# Designing a minibinder for a gammaproteobacterial response regulator

The target is a response regulator from Gammaproteobacteria, possibly a single domain of it.

Target sequence: MATLLLADDDAIVRYALALLLRSNGYHVLEAPSNDAALALVKENPDAIITDVNMPGMTALEILEELKKTNPDIGIIALSGGAMHQRPGLAESFAETGAANRVLQKPIRNEVLLQEVEAVLSGD

Starting binder: MKKLTEKEKREKIKKLKKKYIEFLSFAEEQLEAHPKDPKYRKKVIDKVVNRVEDYEKKIKEILQ

All structures and outcomes here are computed predictions rather than measurements, and real binding may differ.

## Step 1: V52I

V52I was predicted to weaken binding. In the binder's second helix, V52 had rested against target I12, V13 and A16, but the isoleucine variant could not be placed reliably. This snug hydrophobic site probably lacked room for another carbon.

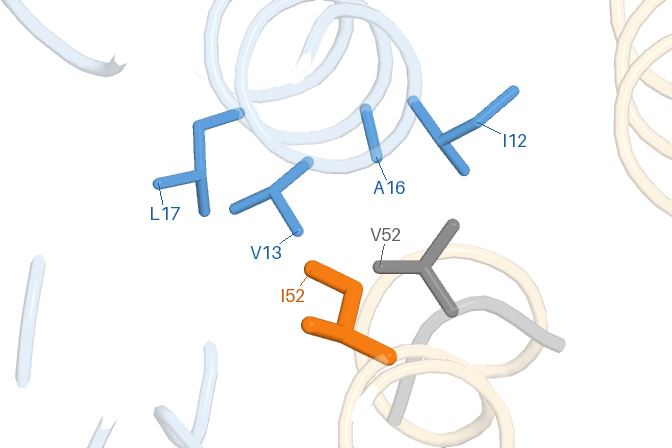
V52I near target I12, V13 and A16, with the old side chain gray, the new one orange and target residues blue. Only one of the repeated predictions is pictured each time, with dashes for its possible hydrogen bonds; only those that persist from model to model count as bonds in the text.

## Step 2: E53R + Y55V

Predicted affinity decreased with E53R + Y55V, and the binding mode became uncertain. Binder E53 had only grazed the target's P106–N109 stretch, whereas Y55 had hydrogen-bonded to target D10 and covered I12 and V13. Valine cannot make that bond, though an arginine near target R108 may also have hurt.

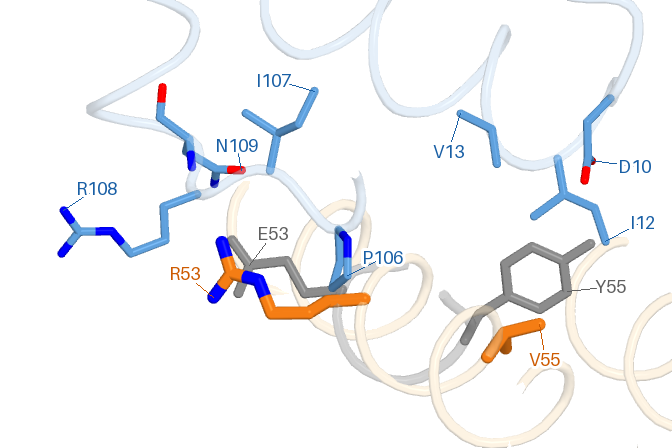
E53R + Y55V with target D10, I12, V13 and P106–N109.

## Step 3: E28W + E56H

E28W + E56H came out behind in the prediction. Binder E28 had brushed target Y15, and E56 had lain against target V13 and P106. With rings replacing both flexible side chains, no dependable complex emerged; either could have been responsible.

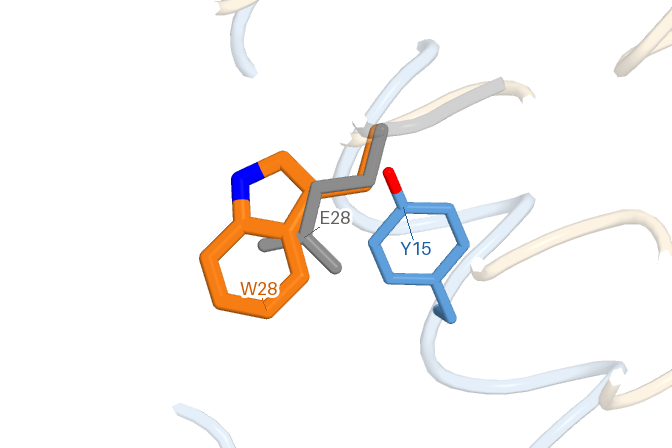
E28W near target Y15, with the variant laid onto the earlier pose.

## Step 4: P38K

P38K was predicted to be beneficial and was carried forward. Neither residue at this second-helix position kept in contact with the target. Elsewhere, binder L24 gained target A16 and E28 settled against target Y15 and L19, while binder L31 and V48 lost L19. The effect was presumably indirect, perhaps through a change in local backbone geometry.

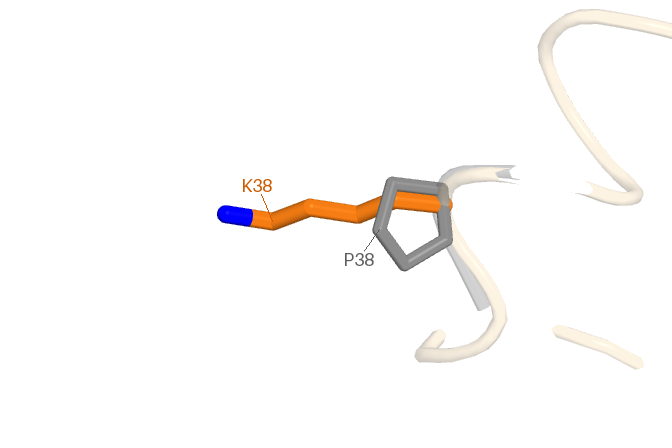
P38K, with the old binder laid onto the new pose and no target residue close enough to draw.

## Step 5: L24A + Y55W

Predicted affinity fell sharply with L24A + Y55W, leaving no credible docking. In the binder's first helix, L24 had covered target I12, Y15 and A16, a patch alanine is probably too short to fill. Tryptophan also replaced the hydroxyl-bearing ring facing target D10 with a bulkier one, so the causes could not be separated.

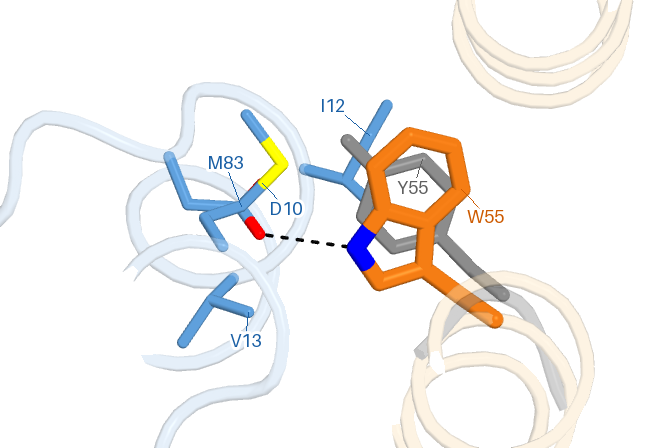
Y55W with target D10, I12, V13 and M83.

## Step 6: I45V + E56Q

I45V + E56Q was predicted to strengthen binding greatly, giving the new best design so far. Binder V45 kept target L19 and S23 but gave up L20. Where E56 had touched only target V13, Q56 also reached P106 and hydrogen-bonded to the backbone of I107. An amide can donate such a bond, which a charged carboxylate cannot.

The binder also shifted: its K9 and I13 met target M83, and L31 regained target L19. Contacts from binder L24, E28 and E53 to target A16, L19 and P106, respectively, were lost. This step alone could not divide the credit between the edits.

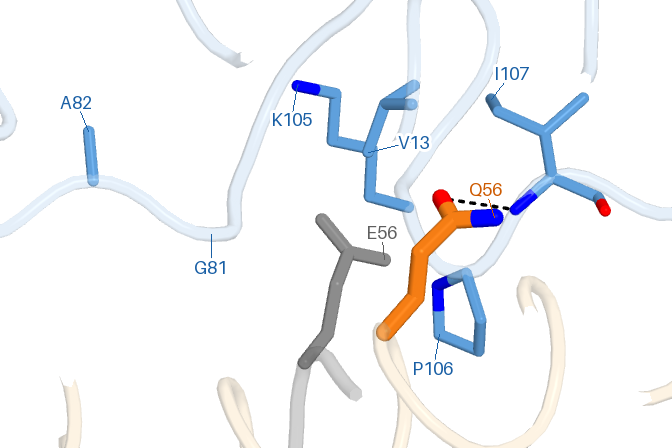
E56Q with target V13, G81, A82 and K105–I107.

## Step 7: I21T + A27K

I21T + A27K came out ahead in the prediction, and both first-helix edits were kept. Binder I21 had leaned on target I12, which the smaller threonine only skimmed. Position 27 had no lasting target contact before or after. The contacts did not explain the gain.

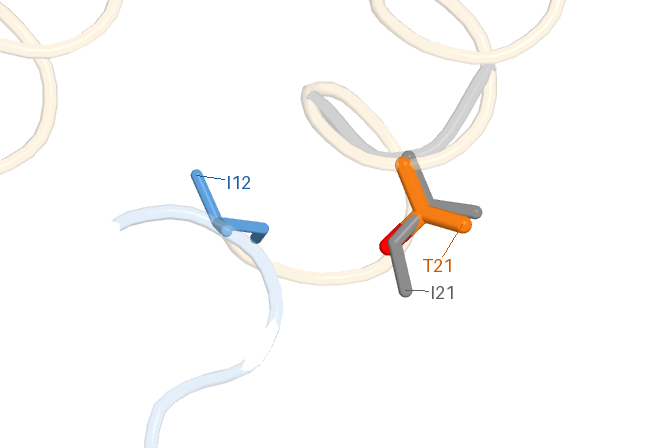
I21T beside target I12.

## Step 8: E28D

E28D was predicted to be neutral and was not adopted. Like the binder's glutamate, aspartate lay against target Y15 and hydrogen-bonded to it, suggesting that either length of acid could serve.

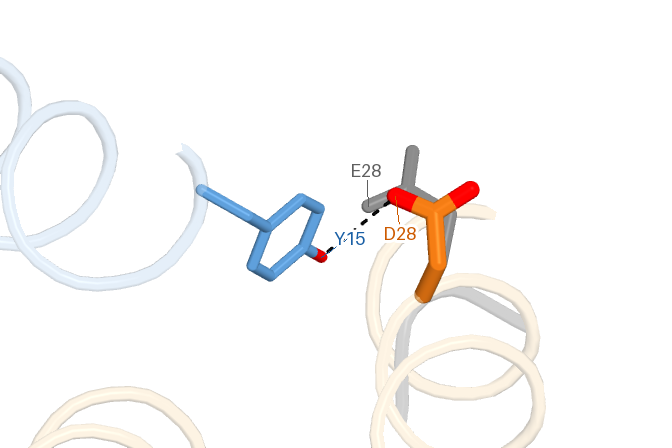
E28D beside target Y15.

## Step 9: K2R + I13V

Predicted affinity hardly moved with K2R + I13V, so neither was kept. Binder position 2, in a loop, remained clear of the target. Shortening binder I13 left only a glancing contact with target M83, apparently at little cost.

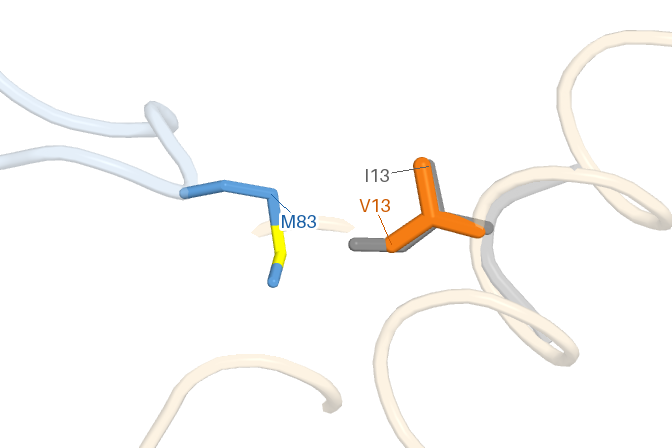
I13V near target M83.

## Step 10: V45I

V45I came out level with the best design so far in the prediction, and valine stayed. Both binder residues touched target L19 and S23. Since this edit undid half of step 6, E56Q was the likelier source of that gain.

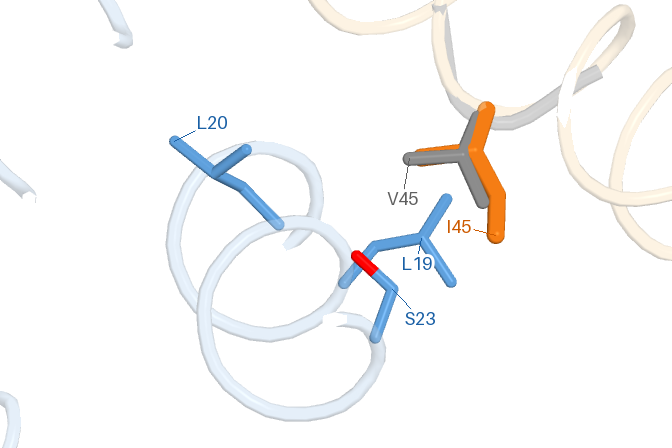
V45I with target L19, L20 and S23.

## Step 11: I59V

I59V left predicted binding essentially unchanged and was set aside. Both side chains in the binder's second helix reached target G81, so isoleucine's extra carbon seemed dispensable.

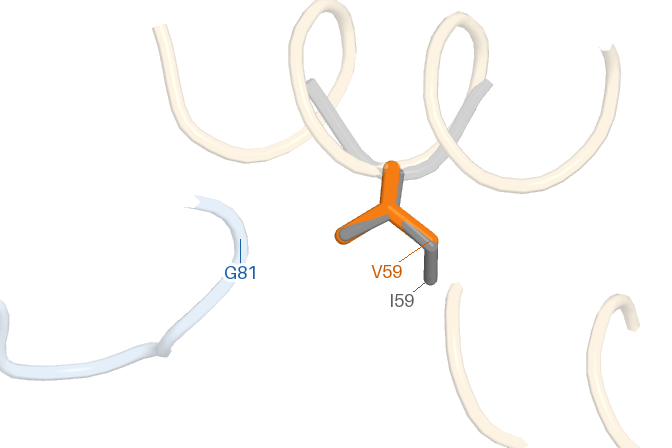
I59V beside target G81.

## Step 12: K27M + Q56M

K27M + Q56M was predicted to be neutral and went no further. Binder position 27 still made no sustained contact. M56 lost the hydrogen bond to target I107 but retained packing against V13, P106 and I107, and added K105. Binder E53 gained target R108, while V52 lost target V13. Methionine's flexible, uncharged chain may have made up for the missing bond through packing.

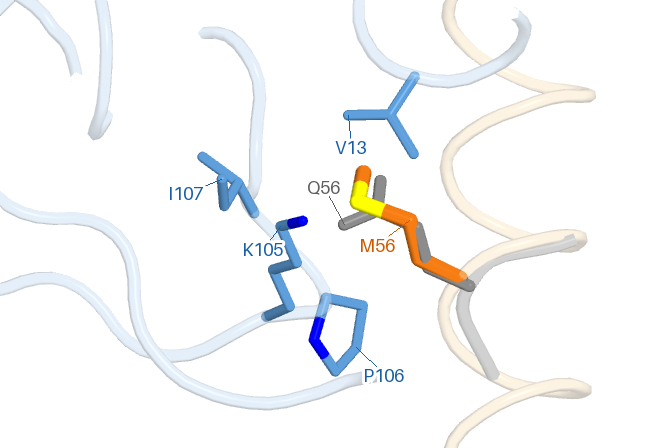
Q56M with target V13 and K105–I107.

## Step 13: V49A + Y55T

The prediction put V49A + Y55T far behind, without a trustworthy complex. Binder V49 had touched target L20 and N109, and alanine would cover less of them. Threonine retains a hydroxyl but is probably too short to reach target D10 as Y55 had. Either loss could have mattered.

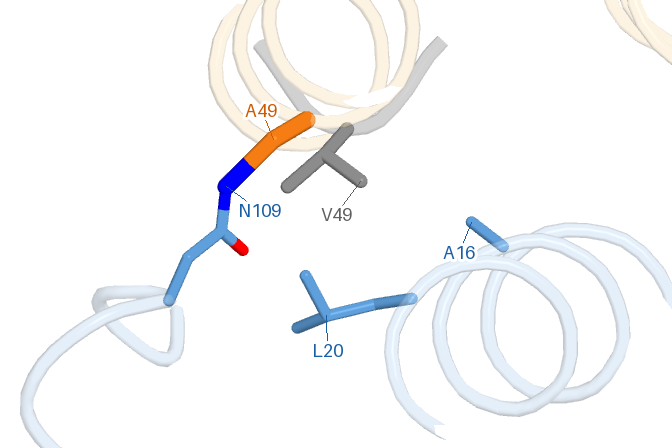
V49A with target A16, L20 and N109.

## Step 14: Y20F + Q56L

Y20F + Q56L was predicted to weaken binding severely, and the binder's placement became unreliable. Binder Y20 had rested on target I12, and phenylalanine removes only its hydroxyl. Leucine cannot make Q56's bond to target I107, and its branched shape may fit that loop less well than methionine. Neither edit was tested alone.

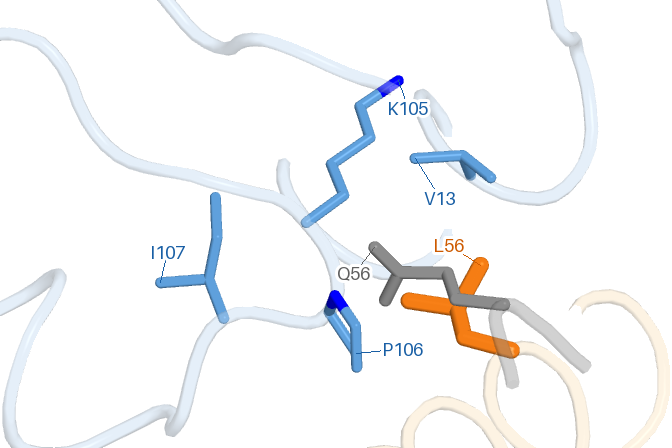
Q56L with target V13 and K105–I107.

## Step 15: R10L + Y20H

Predicted affinity held steady with R10L + Y20H, which was not retained. Binder L10 packed against target M83, which arginine had only brushed, but binder I13 lost that contact, so one hydrophobic partner seemed to replace another. Binder H20 maintained the contact with target I12, suggesting that a smaller polar ring sufficed.

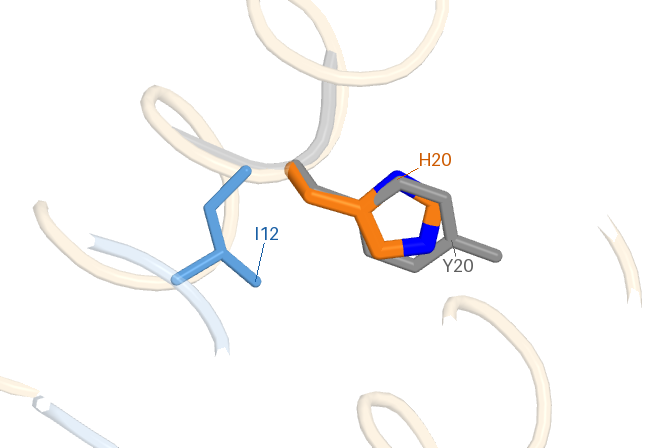
Y20H beside target I12.

## Step 16: R10V + L63V

R10V + L63V made no appreciable difference to predicted binding and was dropped. Binder V10, like arginine, only grazed target M83. Near the binder's C-terminus, V63 held target A82 and M83 but lost G81. This edge of the interface appeared to tolerate a shorter side chain.

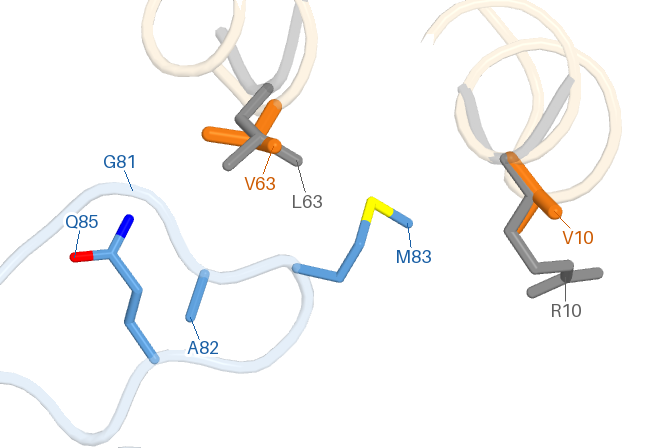
R10V + L63V with target G81, A82, M83 and Q85.

## Step 17: Y55E

Y55E was predicted to be strongly deleterious, with no reliable pose remaining. It removed the binder's ring from target I12 and V13 and replaced the hydrogen-bond donor to target D10 with a probably repulsive acid. As a lone edit, it gave the clearest evidence for the tyrosine's importance.

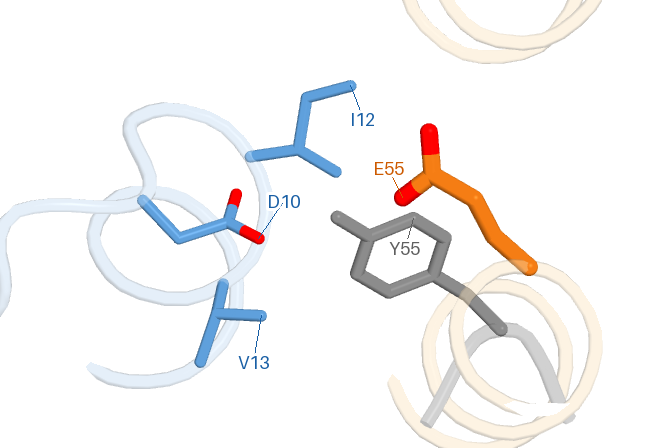
Y55E with target D10, I12 and V13.

## Step 18: Y55I + L63W

Predicted affinity dropped steeply with Y55I + L63W, and the complex was poorly defined. Isoleucine is hydrophobic but cannot reproduce binder Y55's bond to target D10. Tryptophan may also have crowded target G81–M83, where binder L63 had sat, although losing tyrosine could have been enough.

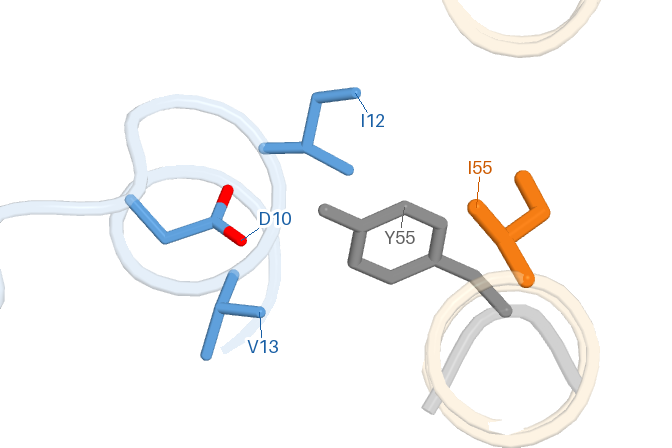
Y55I with target D10, I12 and V13.

## The final design

The best design was that of step 7, carrying I21T + A27K + P38K + I45V + E56Q. It came out far ahead of the start in the prediction, with a confidently modelled interface.

Final binder: MKKLTEKEKREKIKKLKKKYTEFLSFKEEQLEAHPKDKKYRKKVVDKVVNRVEDYQKKIKEILQ

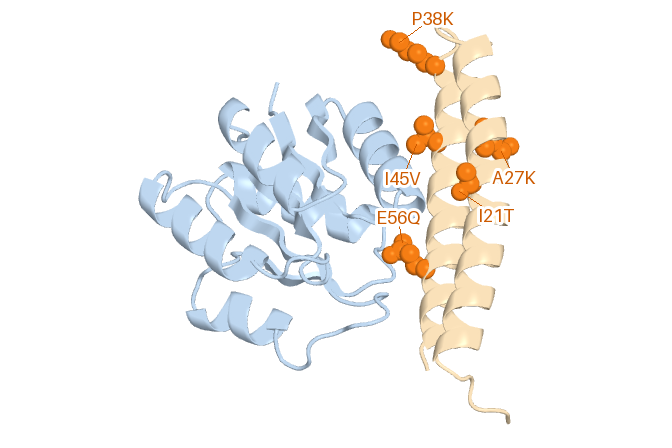
The final complex, with the target pale blue, the binder pale orange and side chains changed from the start as orange spheres.

## What this target wants

The predictions favored close hydrophobic packing along target I12, V13, A16, L19 and L20, supplied mainly by binder L24, V48, V49 and V52. Position 52 preferred valine to isoleucine, while 45 accepted either. Alanine at 24 or 49 looked risky, though each was tried only alongside a Y55 edit.

At binder position 55, they favored tyrosine, whose ring covered target I12 and V13 while its hydroxyl reached D10. All five variants lacking it lost predicted affinity. At 56, they favored a long, unbranched, uncharged side chain against target P106 and I107: glutamine, or possibly methionine. Histidine and leucine there appeared only in pairs that fell behind.

The periphery was more forgiving. Either acid at binder 28 paired with target Y15, and valine at binder 13, 59 or 63 was tolerated near target G81–M83. Away from the interface, lysine was favored over proline at binder 38. The predictions argued most clearly against enlarging V52 or replacing Y55.